Interviewer: This site on the glycine cleavage system H protein mixes exposed hydrophobic side chains with negatively charged glutamates. How does a nanobody cover the former while leaving the latter with polar partners?

The target is: MNTPKELRYTKEHEWVRVEGENVRIGITDYAQSELGDIVFVELPEVGAEVTANEPFGSVESVKTVSELYAPISGTVVEVNEALNDHPEYVNESPYDKAWMIVVKPNDLSEIDNLLTAEQYEAMINEG

The starting nanobody is: QVQLQESGGGLVQAGGSLRLSCKASGITVSSYNMTWYRQAPGKERELVALISSKGKIVTVDSVKGRFTISRDNVQNTVYLEMNNLKPEDTAVYYCNAHNWRLGLDYWGQGTQVTVSS

Structure prediction before any mutation:
């Protein structure tokens, strides 16, 4: 499983990339492999507020529906509209084409509460 | 209390048609993403068709052109029109209601569809 070292991770399998004062969020390669083929992605609108550890959207695969949990609190400033027509990007390119939202955090220091790549890999390998 | 009641299943010959209904109580179907799933014996459950709260329809390739999902907000019911049925469509069909904003997920008990050759 690909787990980029520069990212931070949640226990719910979201990744976070710090981009200046904003953060970019998606789901991990592990998450997409466990879900199977993604057929529907529902995301908030630009301007929506998200709260750490609460849902910000959902993905639906051929197997199940899964909620997406916000890694950090803040305001959504970008949404990846390509996922409306290309939900398969979540399977094909989870860290590049399939970013989901960009958030302006209320407090960027909250990223220090998230898992490092090493901690996340340890979690998913423990079963 | 929330209930999703599927109906309309049964035994049908290949090439035949059925209409499944999912009547909801305790929720308003237009406030949820409504999905039909199916599960054949010994197989994992799989998505068949979805109608989102905003009316977006997704249908999986294996049933595209044969199955149509629709919603009747007055009757508070979601339908699955199944045409040109094949033996591989044999499964228990489940209705699901999901609202991510509220963290709510409800399932019906399922209705059996059996397609004989």
């Amino acid at each position: 499983m690909n787990t980029p070292k520069e990212l931070r991770y949640t226990k719910e399998h979201e990744w976070v990339r710090v981009e200046g004062e904003n953060v970019r969020i998606g789901i991990t390669d592990y998450a997409q492999s466990e879900l199977g083929d993604i057929v529907f992605v529902e995301l908030p609108e630009v301007g929506a507020e998200v709260t750490a550890n609460e849902p910000f959207g959902s993905v639906e695969s051929v197997k199940t529906v899964s909620e997406l949990y916000a890694p950090i609190s803040g305001t959504v400033v970008e949404v990846n509209e390509a996922l409306n027509d290309h939900p398969e990007y979540v399977n094909e390119s989870p860290y590049d084409k399939a970013w989901m939202i960009v958030v302006k955090p209320n407090d960027l220091s909250e990223i220090d509460n998230l898992l490092t790549a090493e901690q996340y890999e340890a979690m998913i390998n423990e079963g | 209390q929330v209930q999703l009641q599927e109906s309309g299943g049964g035994l049908v010959q290949a090439g035949g048609s059925l209409r499944l209904s999912c009547k909801a109580s305790g929720i308003t179907v237009s406030s949820y993403n409504m999905t039909w799933y199916r599960q054949a014996p010994g197989k994992e459950r799989e998505l068949v068709a979805l109608i989102s709260s905003k009316g977006k329809i997704v249908t999986v390739d294996s049933v595209k052109g044969r199955f149509t999902i629709s919603r009747d907000n007055v009757q508070n019911t979601v339908y699955l029109e199944m045409n040109n049925l094949k033996p591989e469509d044999t499964a228990v069909y489940y209705c699901n209601a999901h609202n991510w904003r509220l963290g709510l997920d409800y399932w019906g008990q399922g209705t059996q569809v059996t397609v004989s050759s």

Designer: All structures and outcomes here are computed, and none is measured. Numbering runs sequentially along each chain, without an antibody scheme.

The binder's L47, L50, S52, K56 and V58 cover a strand surface around the target's V39, F40 and E60. Binder N33 and W100 hydrogen-bond to target E42, T35 and Y37 to E60, and H98 to E67, while K54 forms a salt bridge with E45. W100 also lies against the target's P44 and P55 through S58.

Interviewer: What happens with N to G at position 33 in CDR1 and L to F at position 50 in CDR2?

Designer: Predicted affinity decreases sharply, and no reliable pose emerges. Glycine cannot make the side-chain hydrogen bond to target E42, and phenylalanine may crowd the space leucine fills against F40 and E60. Either could be responsible.

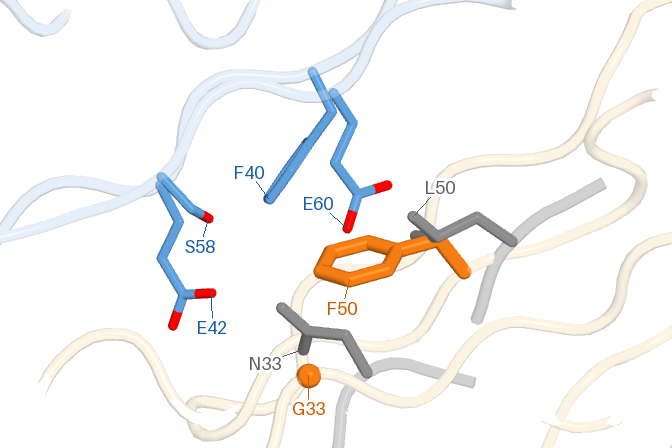
N to G at position 33 and L to F at position 50, with old side chains gray, new ones orange, and target F40, E42, S58 and E60 blue. In every panel, a dashed line is a polar contact in that particular model; the text counts only contacts that most of the models share.

Interviewer: And T to V at position 35, in CDR1?

Designer: Predicted affinity is essentially unchanged, so the starting sequence remains the working design. Valine has threonine's shape without its hydroxyl, and only grazes target E60. Binder H98 also loses its hydrogen bond to E67. Threonine's bond seems dispensable, perhaps because binder Y37 also serves E60.

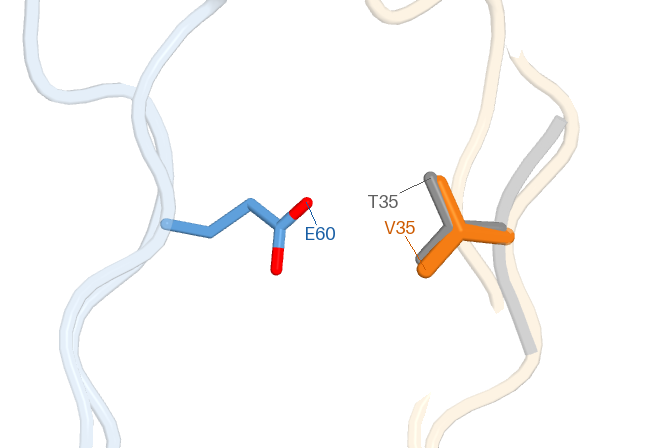
T to V at position 35, beside target E60.

Interviewer: What about N to R at position 33, with N to Q at position 99 in CDR3?

Designer: That decreases predicted affinity. Arginine forms salt bridges with target E42 and E60, hydrogen-bonds to S58 and touches F40, but binder T35 and W100 lose their hydrogen bonds. Position 99 only brushes E67 either way. Arginine may be displacing existing partners, although the two substitutions cannot be separated.

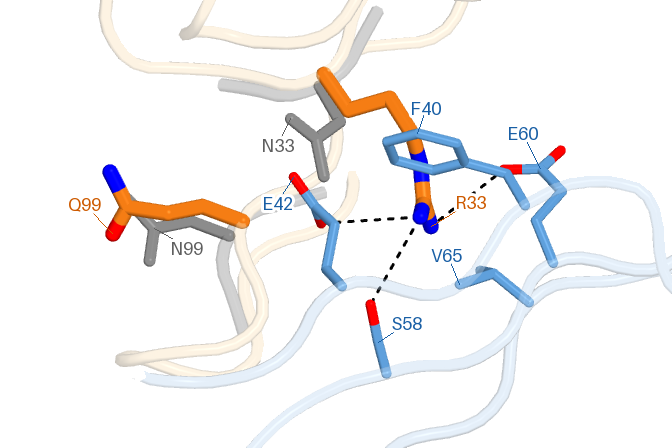
N to R at position 33 and N to Q at position 99, with target F40, E42, S58, E60 and V65.

Interviewer: Suppose CDR3 takes N to R at position 99 and G to P at position 103?

Designer: There is a large decrease in predicted affinity, with no dependable pose. Both original residues have only marginal contact with target E67, so lost contacts explain little. Proline restricts the backbone and might distort the loop, but arginine could also contribute.

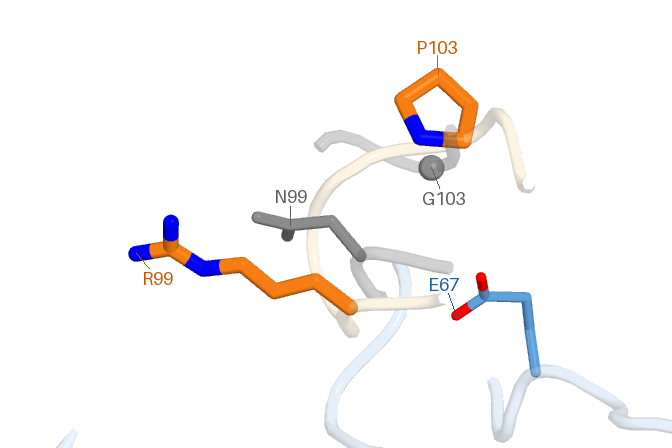
N to R at position 99 and G to P at position 103, near target E67.

Interviewer: How does S to T at position 53 in CDR2 fare with H to Y at position 98 in CDR3?

Designer: Predicted affinity decreases, and the binder docks differently. Histidine rests on target V65 and bonds to E67, whereas tyrosine contacts K63 and T64 and bonds to the backbone of E34. Position 53 loses its faint contact with E42. The larger ring may not fit the original arrangement.

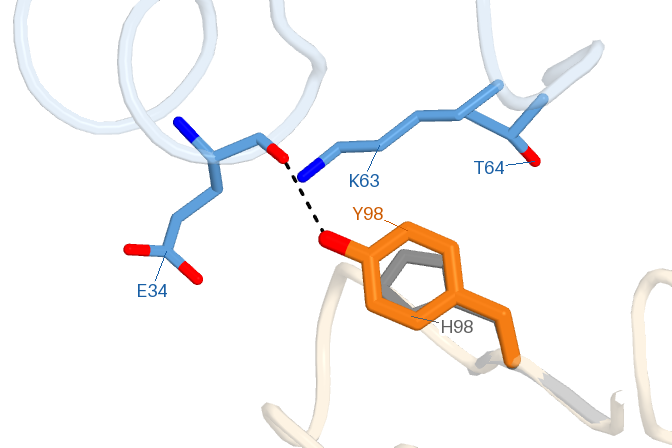
H to Y at position 98, with the old binder laid onto the new pose, and target E34, K63 and T64.

Interviewer: And H to Y at position 98 paired with L to R at position 102?

Designer: Again predicted affinity decreases. The pose shifts, with tyrosine against the same target residues, E34, K63 and T64. Neither residue at binder position 102 makes a lasting contact. As the shared substitution, tyrosine is the likelier cause.

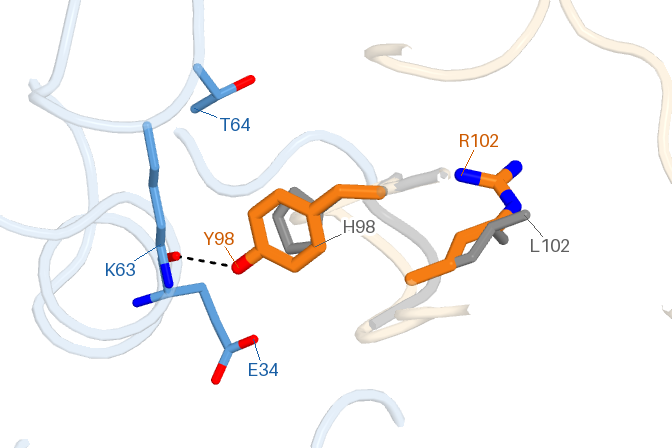
H to Y at position 98 and L to R at position 102, with the old binder laid onto the new pose, and target E34, K63 and T64.

Interviewer: What comes of N to T at position 33 with V to I at position 58 in CDR2?

Designer: Predicted affinity decreases steeply, and the pose becomes uncertain. Threonine may be too short to reach target E42, while isoleucine adds bulk where valine meets V39 and F40. Both look conservative, yet together they are poorly tolerated.

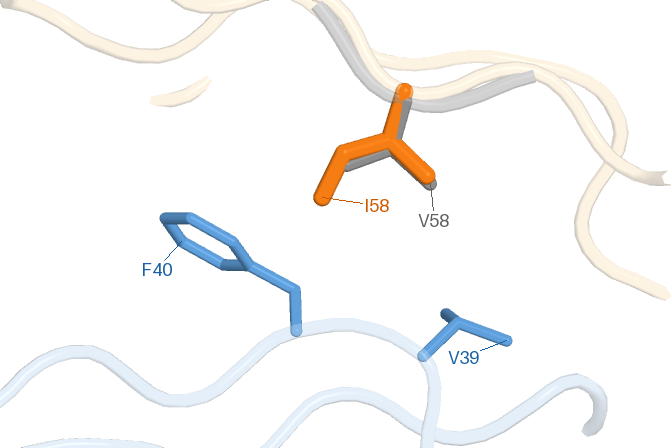
V to I at position 58, with the variant laid onto the earlier pose, and target V39 and F40.

Interviewer: What about L to F at position 104 and D to H at position 105, both in CDR3?

Designer: Predicted affinity increases, and this variant becomes the working design. Histidine settles against target V65, which aspartate hardly reaches, and removes a negative charge facing an acidic target. Phenylalanine has no stable contact, where leucine skims E67. The contacts point toward histidine, though it is not isolated.

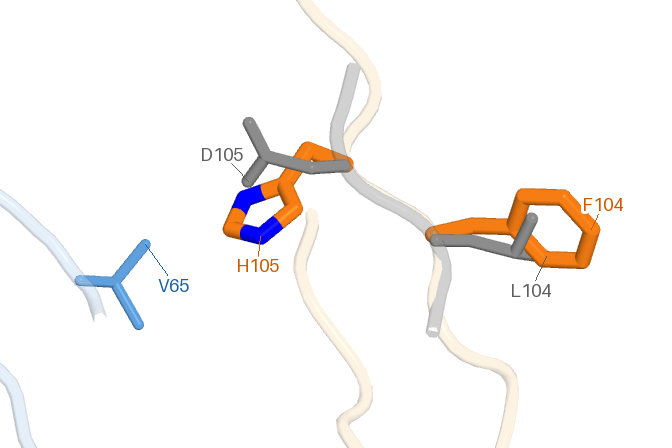
L to F at position 104 and D to H at position 105, with target V65.

Interviewer: What does S to T at position 53 do alone?

Designer: It leaves predicted affinity about level and is not kept. Both side chains just graze target E42. Elsewhere, binder T35 gains contact with E60 and Y37 with T64, and binder E44 forms a salt bridge with K63, without evident benefit. This strengthens the case against tyrosine in the earlier pairing.

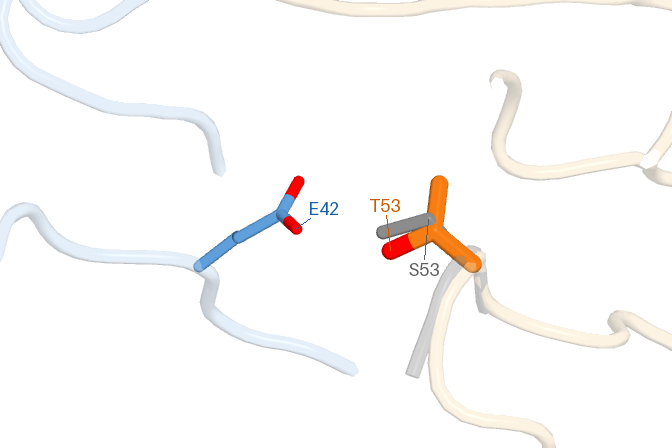
S to T at position 53, beside target E42.

Interviewer: And S to N at position 52 in CDR2, with H to F at position 105?

Designer: The decrease in predicted affinity is large. Asparagine still meets target F40, and phenylalanine covers V65 and E67. Binder Y37 and E44 gain contacts along the target's K63 to V65, but L50 leaves F40 and K54 loses its salt bridge to E45. Those CDR2 losses may outweigh the gains.

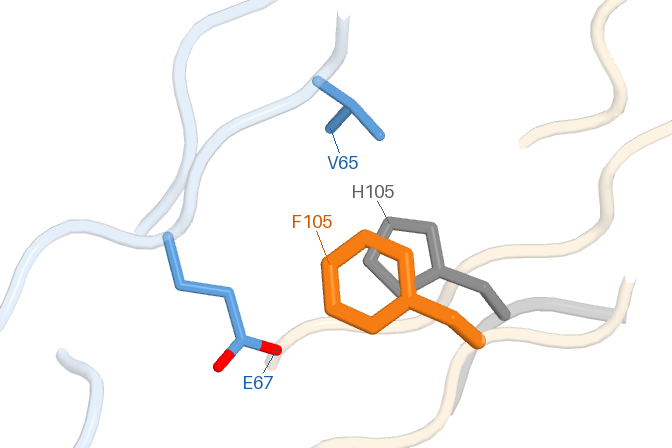
H to F at position 105, with target V65 and E67.

Interviewer: What if S to R at position 52 accompanies H to F at position 105?

Designer: Predicted affinity again decreases greatly. Arginine touches target F40, but binder K56 loses that contact. Phenylalanine spans V65, S66 and E67, while binder H98 and W100 gain contact with E67, and Y37 with T64. A larger residue at 52 may disturb CDR2, or a nonpolar ring may suit E67 poorly. Neither variant separates these explanations.

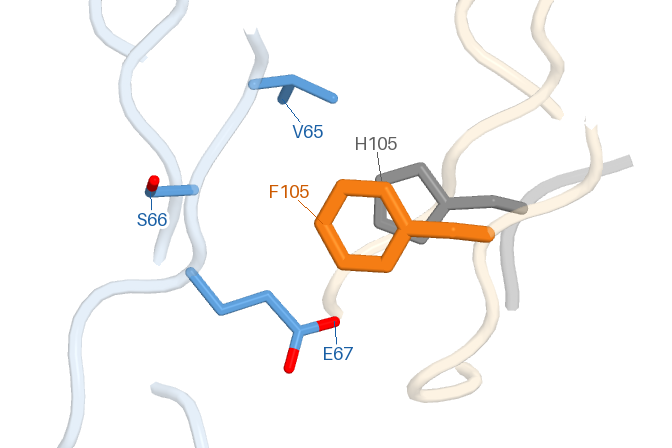
H to F at position 105, with target V65, S66 and E67.

Interviewer: How about N to D at position 33 and L to D at position 50?

Designer: Predicted affinity decreases drastically, leaving no trustworthy pose. Carboxylates replace the partners of target E42 and E60, which probably causes repulsion, and F40 loses a hydrophobic neighbour.

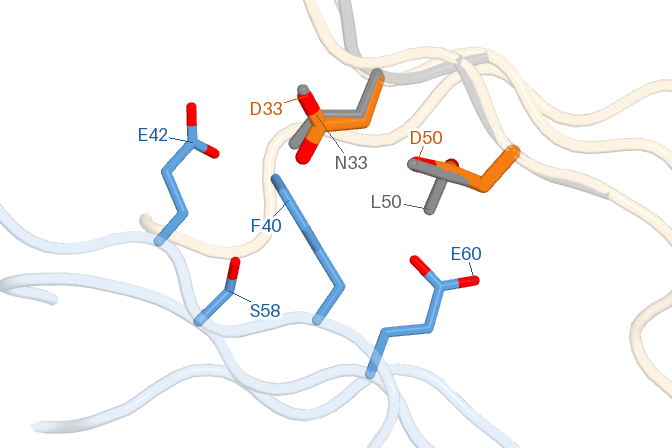
N to D at position 33 and L to D at position 50, with the variant laid onto the earlier pose, and target F40, E42, S58 and E60.

Interviewer: And N to L at position 33 with L to D at position 50?

Designer: This too brings a large decrease in predicted affinity and an unresolved pose. Leucine cannot hydrogen-bond to target E42, and aspartate would still face F40 and E60. Removing one of the two added charges is not enough.

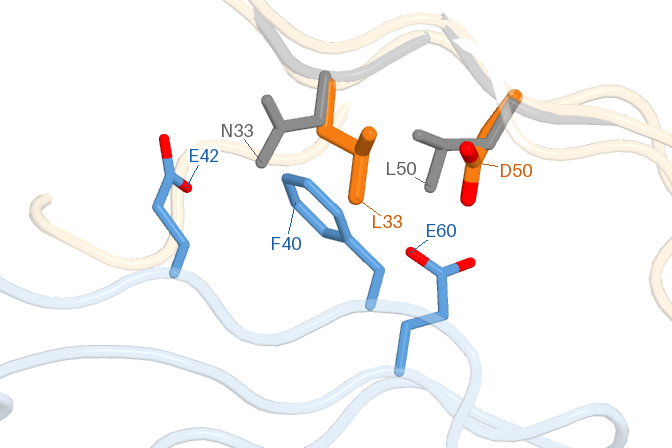
N to L at position 33 and L to D at position 50, with the variant laid onto the earlier pose, and target F40, E42 and E60.

Interviewer: What does N to F at position 96 do, at the base of CDR3?

Designer: It increases predicted affinity and joins the working design. Asparagine has no persistent target contact, whereas phenylalanine reaches V65, and binder H98 gains packing against E67. Covering more of that hydrophobic valine is the likely benefit.

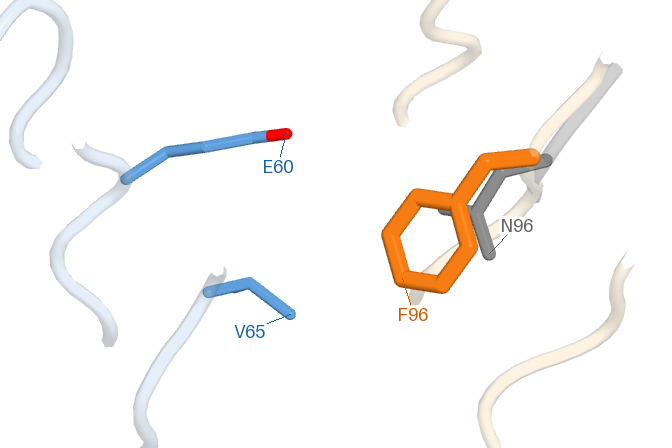
N to F at position 96, with target E60 and V65.

Interviewer: What about S to D at position 31 in CDR1, with T to V at position 35?

Designer: Predicted affinity increases, and both are carried forward. Valine gives up the hydrogen bond to target E60, and binder H98 switches from E67 to bond with E60. Position 31 makes no sustained contact before or after. Valine alone was neutral in the starting design, so the gain could reflect aspartate, the altered surroundings or both.

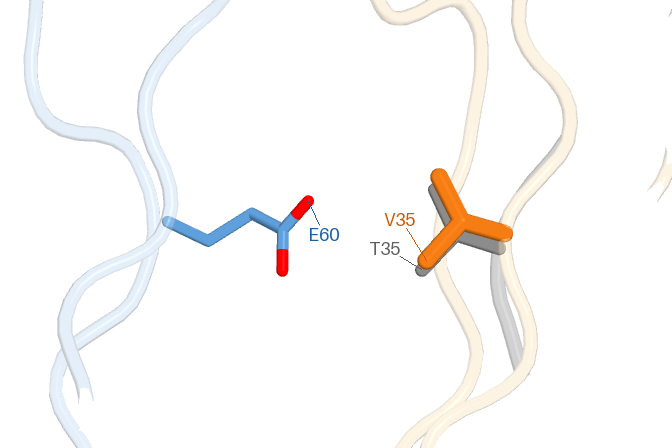
T to V at position 35, beside target E60.

Interviewer: And reverting with F to N at position 96?

Designer: Predicted affinity decreases, so phenylalanine stays. Asparagine loses the contact with target V65, supporting the ring's value in a second background.

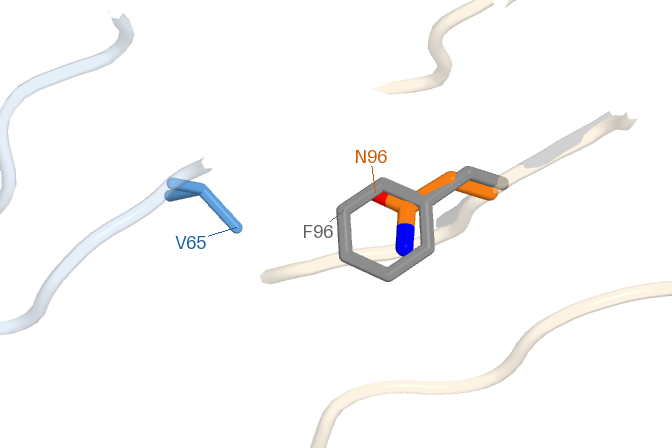
F to N at position 96, with target V65.

Interviewer: What happens with H to N at position 98 and W to N at position 100?

Designer: Predicted affinity decreases substantially, and the binder adopts another pose. Position 98 leaves target E60 and V65 for F40 and E42. Position 100 abandons tryptophan's broad footprint, instead bonding to the backbone of V41 and L43 and touching N84. Small amides probably cannot replace the two rings, though their shares are unknown.

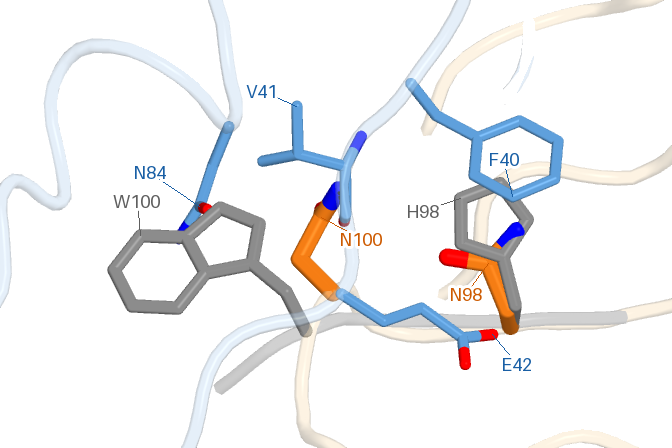
H to N at position 98 and W to N at position 100, with the old binder laid onto the new pose, and target F40, V41, E42 and N84.

Interviewer: Which design comes out best overall?

Designer: The one carrying D31, V35, F96, F104 and H105. Its predicted affinity is far higher than the start's, and its interface is confidently modelled.

Its sequence is: QVQLQESGGGLVQAGGSLRLSCKASGITVSDYNMVWYRQAPGKERELVALISSKGKIVTVDSVKGRFTISRDNVQNTVYLEMNNLKPEDTAVYYCFAHNWRLGFHYWGQGTQVTVSS

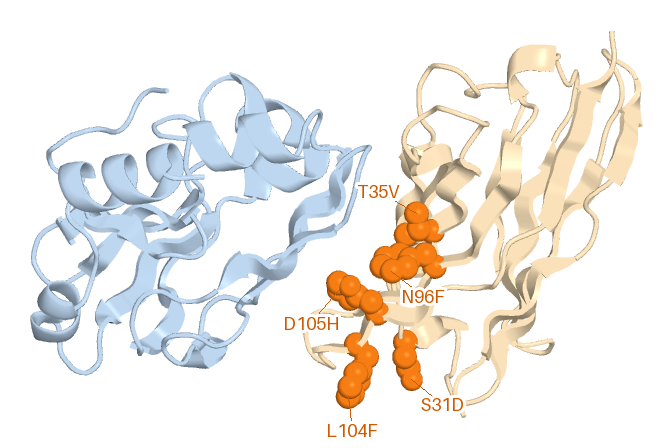
The final complex, with the target pale blue, the binder pale orange and side chains that differ from the start as orange spheres.

Interviewer: So what does this target want from a binder?

Designer: The predictions favor rings around target V65, supplied by binder F96, H98 and H105, with the clearest evidence for F96. The histidines also hydrogen-bond to E60 and E67, suiting the mixed surface. Binder W100 provides broad cover beside P44 and P55, while aliphatic L47, L50 and V58 cover V39 and F40 alongside a small S52. Binder N33, Y37 and K54 give polar partners to E42, E60 and E45.

They disfavor variants with acids facing those glutamates, tyrosine at 98, proline at 103, or larger residues at 52 combined with phenylalanine at 105. Every variant replacing N33 also loses predicted affinity. These cautions rest on paired substitutions, but they suggest preserving the existing fit, since extra contacts and salt bridges do not by themselves improve the prediction.